# Editing a minibinder against a DUF386 protein from Macrococcus canis

A tryptophan stands on one of the strands of this target, a DUF386 domain-containing protein from Macrococcus canis, offering a broad aromatic face beside a cluster of histidines and acidic residues. Our binder is a helical miniprotein of 92 residues. All structures and binding effects here are computed, and it would take experiments to confirm them.

Target sequence: MLLMEYKNSKLQSDINNPVINKIIDYINEKSLDNVGQGIHTINDNFYYNVIEMNTTIAENREWESHKEFYDVHLILEGSERIQFNYLSNMNLEEYDAKNDWQKMNGNFKFDFILEEGDLLLLEPNDAHKTGIIINAPAPIRKVVFKVHI

Starting binder: GPEEWAKRLKEALENPLLMDLLSAEVKAKYEKDAKTPEQKEALEAANEVIEYQKQEGRDEPPGLSQDEIKAKIHAALKRLYEAVKKVAEAEQ

The predicted pose of the binder on its target:
């Protein structure tokens, strides 16, 4: 897992991560300000999903992880709480190989707020639950980049 | 209670961005104590809202589009509103 400031170019230059660099290069070449909701395919190994939703309580959200793709999350509008744990601490359920989606149950190790200016890299062992309220239900617009491992 | 819940659900149906935690409140009330057919239907509808909310904003594509999932949530919310209205009427 890597959480960083996206809009701090000095700190970005100190991070040597090829997945992060790929996302930063894409964002610098393309504006995401007016992208529509849904899947935007760049190629078989690289796509992103623009998500518009309301945040809700953690009990109404689902834990997930992915085996074949890295996630890179960023917020376009609003903010969300994300719960995190190591995959090894979770009670795994069925893995959906067609959709690269690992369902699970368990408690979080810690949580944090993702907001505009943040970039979050999630790897296969990073169990996450997203779309959670900070104080009350609120609308968000966010991007989840998928980069094939 | 059911009258107050029906008012809040009506507002949420007209503006989905005003959807609040009402499904969780209805579930918590009736999960272990639903006695009437109306209360059981309200519990089932509340669980349906929650199950589709679990799928909303997943970061891989499910079998349903985001618009299809939002339509399912809206239909379940309408189901919950009608059920809660009937609970309120039965208690009057």
């Amino acid at each position: 897992m890597l959480l960083m400031e996206y809009k701090n170019s000095k700190l970005q230059s100190d991070i040597n991560n090829p997945v992060i660099n790929k996302i930063i290069d894409y964002i610098n070449e393309k504006s995401l300000d007016n992208v529509g909701q849904g899947i935007h395919t760049i190629n078989d190994n690289f796509y992103y999903n623009v998500i518009e939703m309301n945040t809700t309580i953690a009990e109404n959200r689902e834990w997930e992880s992915h085996k074949e793709f890295y996630d890179v999350h960023l917020i376009l509008e609003g903010s969300e709480r994300i719960q995190f744990n190591y995959l090894s601490n979770m009670n795994l359920e069925e893995y959906d190989a067609k959709n690269d989606w690992q369902k699970m149950n368990g408690n979080f190790k810690f949580d944090f707020i993702l907001e505009e200016g943040d970039l979050l890299l999630l790897e296969p062992n990073d169990a996450h639950k997203t779309g959670i309220i900070i104080n009350a239900p609120a609308p968000i617009r966010k991007v989840v980049f998928k980069v094939h491992i | 209670g059911p009258e107050e819940w029906a008012k809040r659900l009506k507002e949420a149906l007209e503006n989905p961005l005003l959807m609040d935690l009402l499904s969780a409140e209805v579930k918590a009330k009736y999960e272990k104590d639903a006695k009437t057919p109306e209360q059981k239907e309200a519990l089932e509808a509340a669980n349906e809202v929650i199950e589709y909310q679990k799928q909303e904003g997943r970061d891989e594509p499910p079998g349903l589009s985001q618009d299809e999932i939002k339509a399912k949530i809206h239909a379940a919310l309408k189901r919950l509103y009608e059920a809660v209205k009937k609970v309120a009427e039965a208690e009057q």

The binder's loop between helices 3 and 4 lays R58 and E60 against that tryptophan, W101, and points D59 at the target's H66, H73 and H128. Helix 2 meets target I57 and P137, helix 3 runs past target N60 and R61, and helix 4 hydrogen-bonds to target Q37. Each variant is compared with the template, the best design up to that point.

## E60V

E60V is predicted to be advantageous. The loop glutamate lies against the target's N99, W101 and K146, whereas valine keeps only W101. A small hydrophobic side chain plausibly suits the aromatic ring, and shedding a negative charge may help at a site rich in acids. Contacts along helix 3 also rearrange, so the benefit may not be purely local. V60 joins the template.

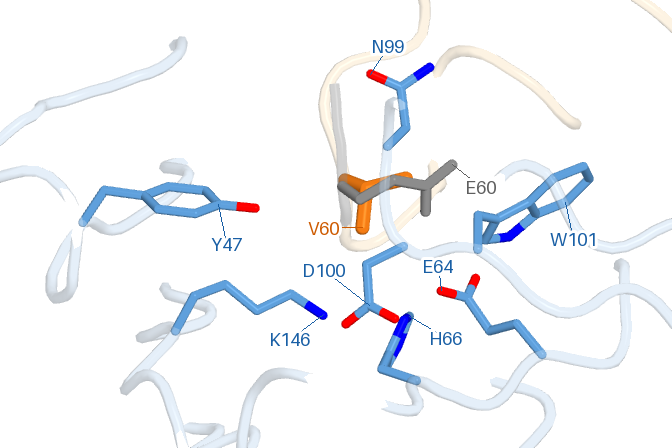
E60V near target N99, W101 and K146, with the old side chain in gray, the new one in orange and target residues in blue. Each close-up shows one of several predicted models, with close polar atoms joined by dashes; the description keeps to bonds found in a majority of the models.

## L17M, D20N, L21D and R58Y

Together, L17M, D20N, L21D and R58Y are predicted to be severely damaging. Y58 still touches target W101, but gives up arginine's salt bridge to target E62 and its backbone hydrogen bond to N49. On helix 2, M17 and N20 only graze the target, while D21 stays against target P137. The lost charge pair is a reasonable suspect, though no mutation is isolated here.

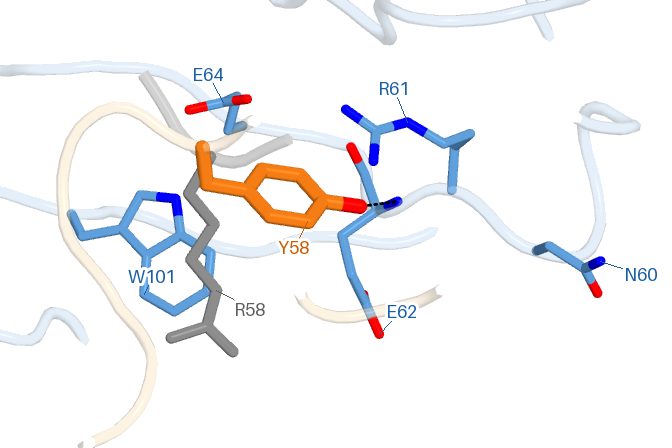
R58Y beside target R61, E62 and W101.

## P16H, L17Q, I50H and K70V

The combination of P16H, L17Q, I50H and K70V is predicted to be highly damaging, and the binder cannot be placed reliably. In the template, L17 rests on target A138 and P139, I50 on target N60, and K70 hydrogen-bonds to the target's E52 backbone. Making the hydrophobic residues polar while removing lysine's amine may disturb too much at once.

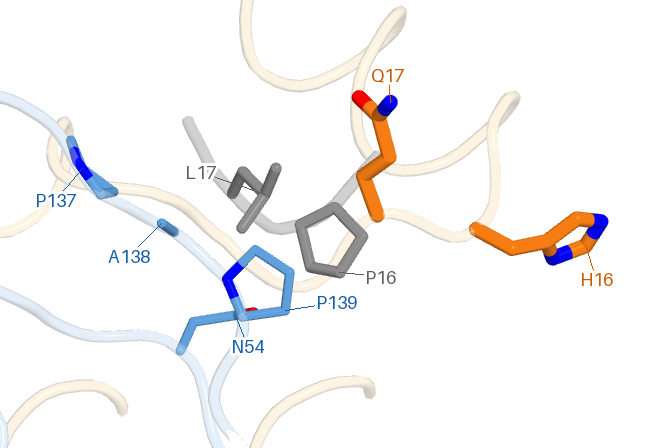
L17Q and P16H overlaid on the template's pose, near target N54, P137, A138 and P139.

## D59Y

On its own, D59Y is predicted to be very damaging. The aspartate hydrogen-bonds to target H66 and H128, while its backbone bonds to N49 and E64. Tyrosine loses all of this and lies against target I39 instead. Although aspartate sits close to the like charges of target E64 and D71, its fit to the histidines seems to matter more, and a bulky ring probably cannot occupy the same space.

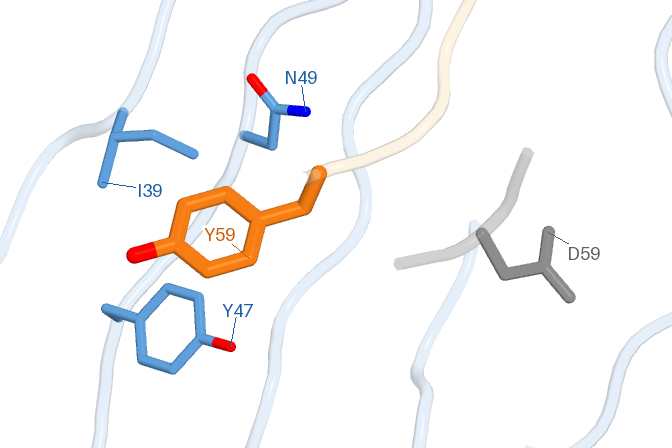
D59Y with the old binder overlaid on the new pose, near target I39, Y47 and N49.

## L17F, A24Y, V60I and K70Q

L17F, A24Y, V60I and K70Q are predicted to be damaging as a set. The new aromatics both reach target I57, and Q70 keeps the bond to the target's E52 backbone while adding one to Q37. However, I60 leaves target W101 for Y47 and N99, and binder L21 loses target P137. The larger side chains may displace useful contacts, but their individual effects are unknown.

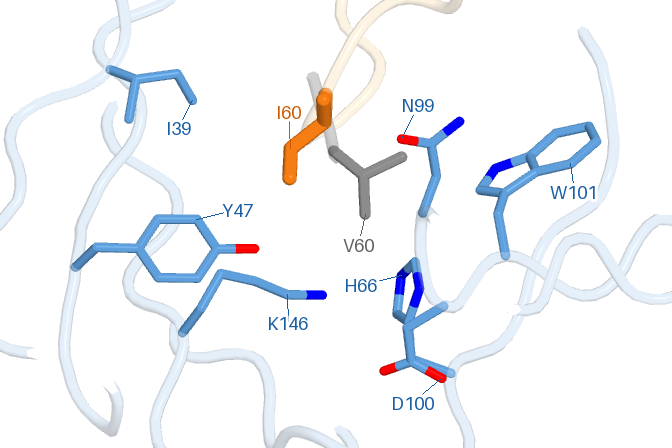
V60I among target Y47, N99 and W101.

## G1M

G1M is predicted to be damaging, although neither residue makes lasting contact with the target. Elsewhere, binder V60 moves from target W101 to N99, and R58 loses its backbone bond to target N49. The contacts do not explain how a change at the N-terminus would cause this.

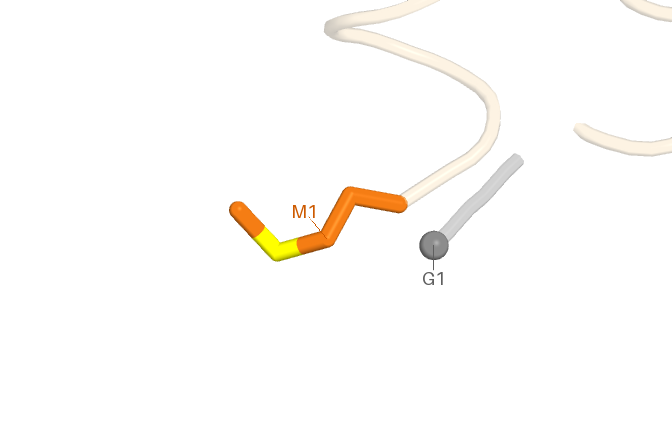
G1M, with no target residue close enough to be drawn.

## R58L

R58L is predicted to be strongly damaging. Leucine keeps the contact with target W101 and also touches E64, but the salt bridge to E62 and the backbone bond to N49 disappear. Covering the tryptophan is apparently only part of arginine's job, since its positive tip also complements an acidic target loop.

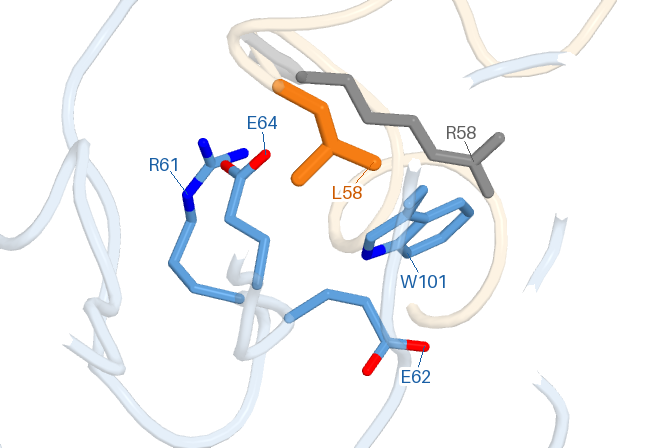
R58L beside target E62, E64 and W101.

## D20T

D20T is predicted to be tolerated, with essentially no change. Threonine stays against target T56 as aspartate does, and also reaches P137. This helix 2 position does not seem to need a charge. With no clear gain, the template keeps D20.

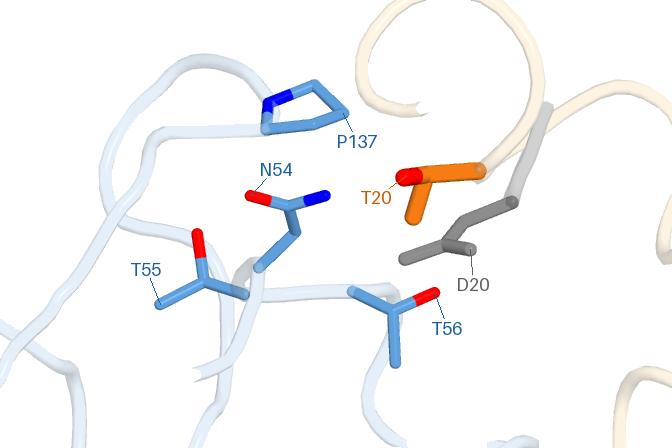
D20T near target T56 and P137.

## Q66N

Shortening a helix 4 side chain with Q66N is predicted to be severely damaging. Both amides lie against target Q37, so the local contacts say little about why. In the binder's loop, G57 and D59 lose backbone bonds to target R61 and N49 respectively, suggesting that the shorter residue changes how the binder sits.

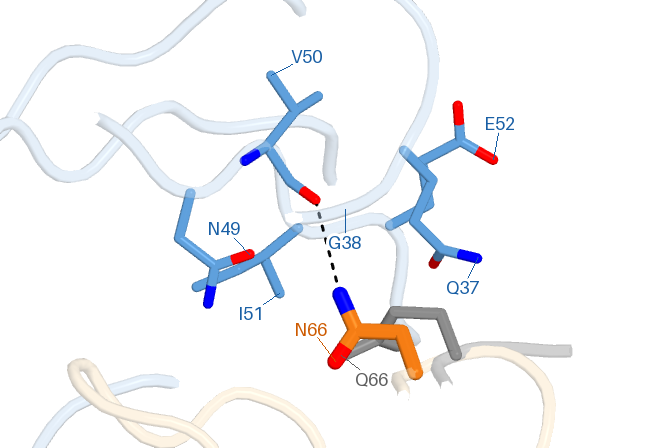
Q66N near target Q37, V50 and E52.

## M19P, L21E, E56Q and P62A

Taken together, M19P, L21E, E56Q and P62A are predicted to be tolerated. P19 gains contact with target P137, A138 and P139, E21 hydrogen-bonds to target T56, and Q56 to the target's E52 backbone. A62 stays clear of the target. Meanwhile, binder L17 loses P139 and K70 loses its bond to E52, so gains and losses may cancel. The template is unchanged.

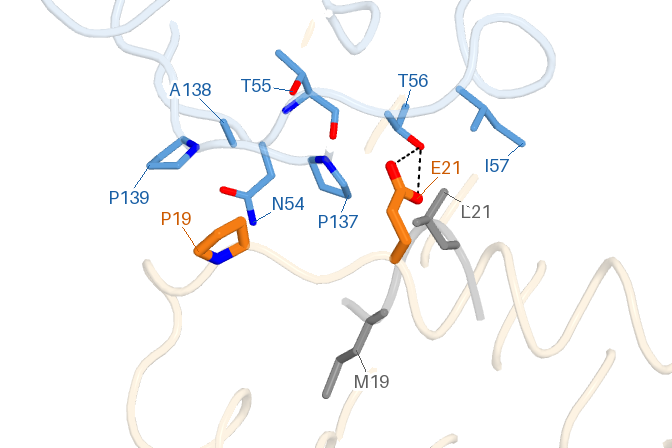
L21E and M19P near target T56, P137, A138 and P139.

## R58M

For R58M, the predicted effect is highly damaging. Methionine is long and flexible, and touches target E62, E64 and W101, yet it cannot form a salt bridge. The backbone bond to N49 goes too, and binder V60 and P61 lose target W101 and I39. As with leucine and tyrosine, the likely lesson is that bulk cannot replace charge here.

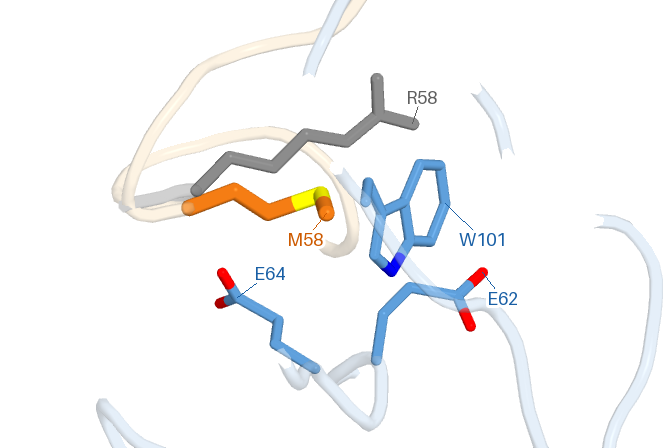
R58M against target E62, E64 and W101.

## L21E, P62S, K86A and A88Y

L21E, P62S, K86A and A88Y are jointly predicted to be advantageous. Only position 21 touches the target, trading P137 for I57, while binder L17 picks up P137 and K54 gains target R61. Helix 2 may settle better, but L21E also appeared in the preceding tolerated set and cannot be credited alone. All four mutations enter the template.

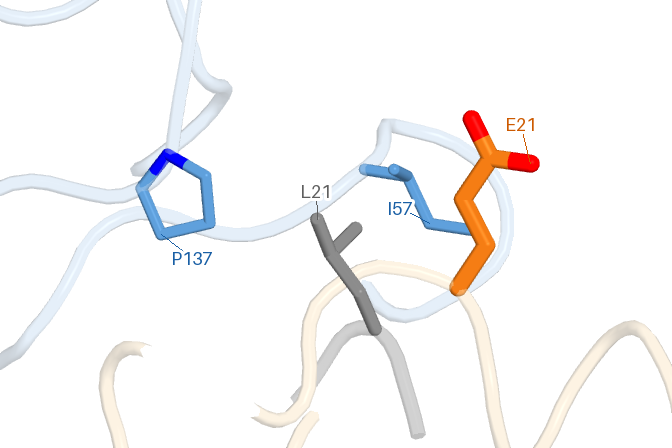
L21E near target I57 and P137.

## E25Q

Removing a charge with E25Q is predicted to be tolerated, making no real difference. Neither side chain at this helix 2 position holds a contact with the target, and the interface stays the same. The template retains E25.

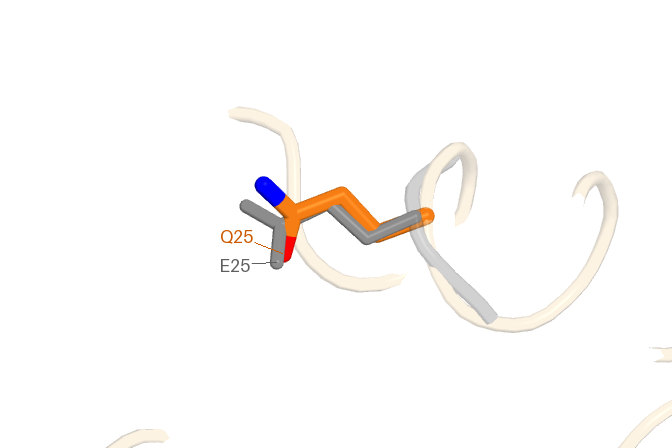
E25Q, with no target residue within drawing range.

## Q66N on the updated template

In this background, Q66N is predicted to be damaging. Glutamine now hydrogen-bonds to the backbone of target V50 and E52. Asparagine, one methylene shorter, bonds to Q37 instead, and binder D59 again loses its backbone bond to target N49. Both comparisons suggest that glutamine's reach helps position the binder, so Q66 stays.

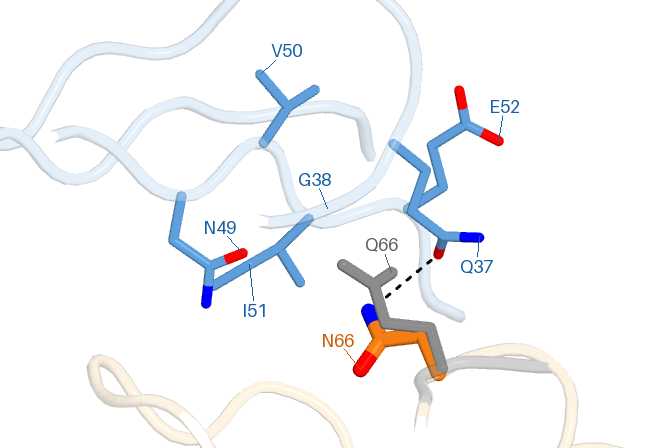
Q66N in the updated template, beside target Q37, V50 and E52.

## L22P

L22P is predicted to be advantageous, even though neither residue has a stable target contact. Binder D20 gains a hydrogen bond to the target's I57 backbone, and Q53 gains one to target T56. Proline restricts the backbone and often disrupts helices, so it may reshape helix 2 in a way that brings these groups together. P22 is carried forward.

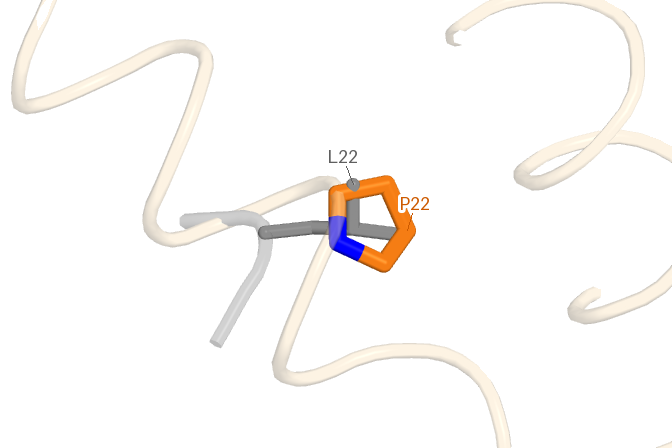
L22P, with no target residue near enough to be shown.

## Q53E, Q55N, E56P and D59E

Combining Q53E, Q55N, E56P and D59E is predicted to be very damaging, leaving no trustworthy model of the complex. In the template, Q53 hydrogen-bonds to target T56 and N60, Q55 only brushes target E62, and E56 lies against target M53 with its backbone bonded to R61. Proline could distort the loop, and E59 may be too long for the histidine cluster, but these effects cannot be separated.

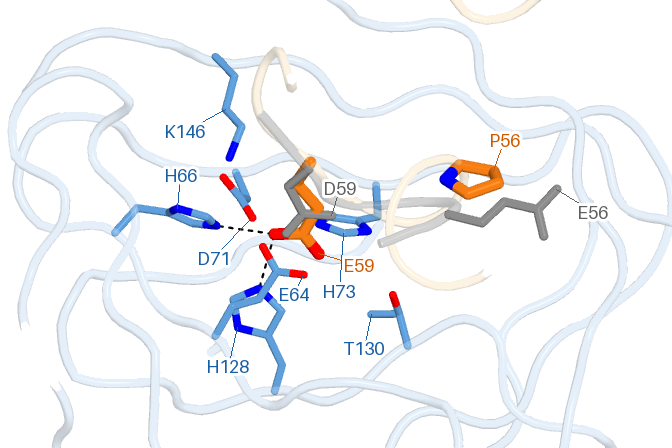
D59E and E56P with target E64, H66, D71, H73 and H128.

## What this target wants from a binder

The best design carries L21E, L22P, E60V, P62S, K86A and A88Y. It is predicted to be a large improvement on the start, with a confidently modelled interface.

Final binder: GPEEWAKRLKEALENPLLMDEPSAEVKAKYEKDAKTPEQKEALEAANEVIEYQKQEGRDVPSGLSQDEIKAKIHAALKRLYEAVKAVYEAEQ

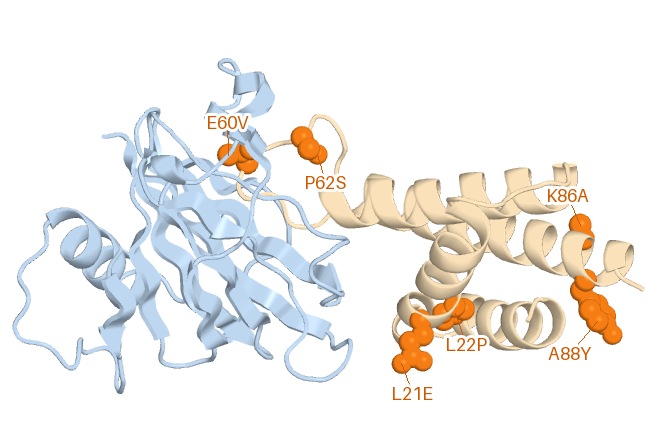
The final complex, with the target in pale blue, the binder in pale orange and side chains that differ from the start as orange spheres.

The predictions favor a closely fitted binder loop. Position 58 calls for arginine, which covers target W101 and pairs with E62. Position 59 calls for aspartate, a short hydrogen-bond acceptor for target H66 and H128. At position 60, a small hydrophobic valine against W101 is preferred to glutamate. On helix 4, position 66 favors the full length of glutamine, reaching the target's V50 and E52 backbone.

Around this core, the model keeps hydrophobic L17 against target P137 to P139, Q53 bonded to target T56 and N60, and D67 and K70 bonded to target Q37, although none of these binder residues is tested alone. Positions 20 and 25 accept a neutral polar residue, and proline is favored at 22, probably indirectly.

The changes to avoid are an uncharged residue at 58, a bulky aromatic at 59 and a shorter amide at 66. New contacts elsewhere do not make up for them in these predictions.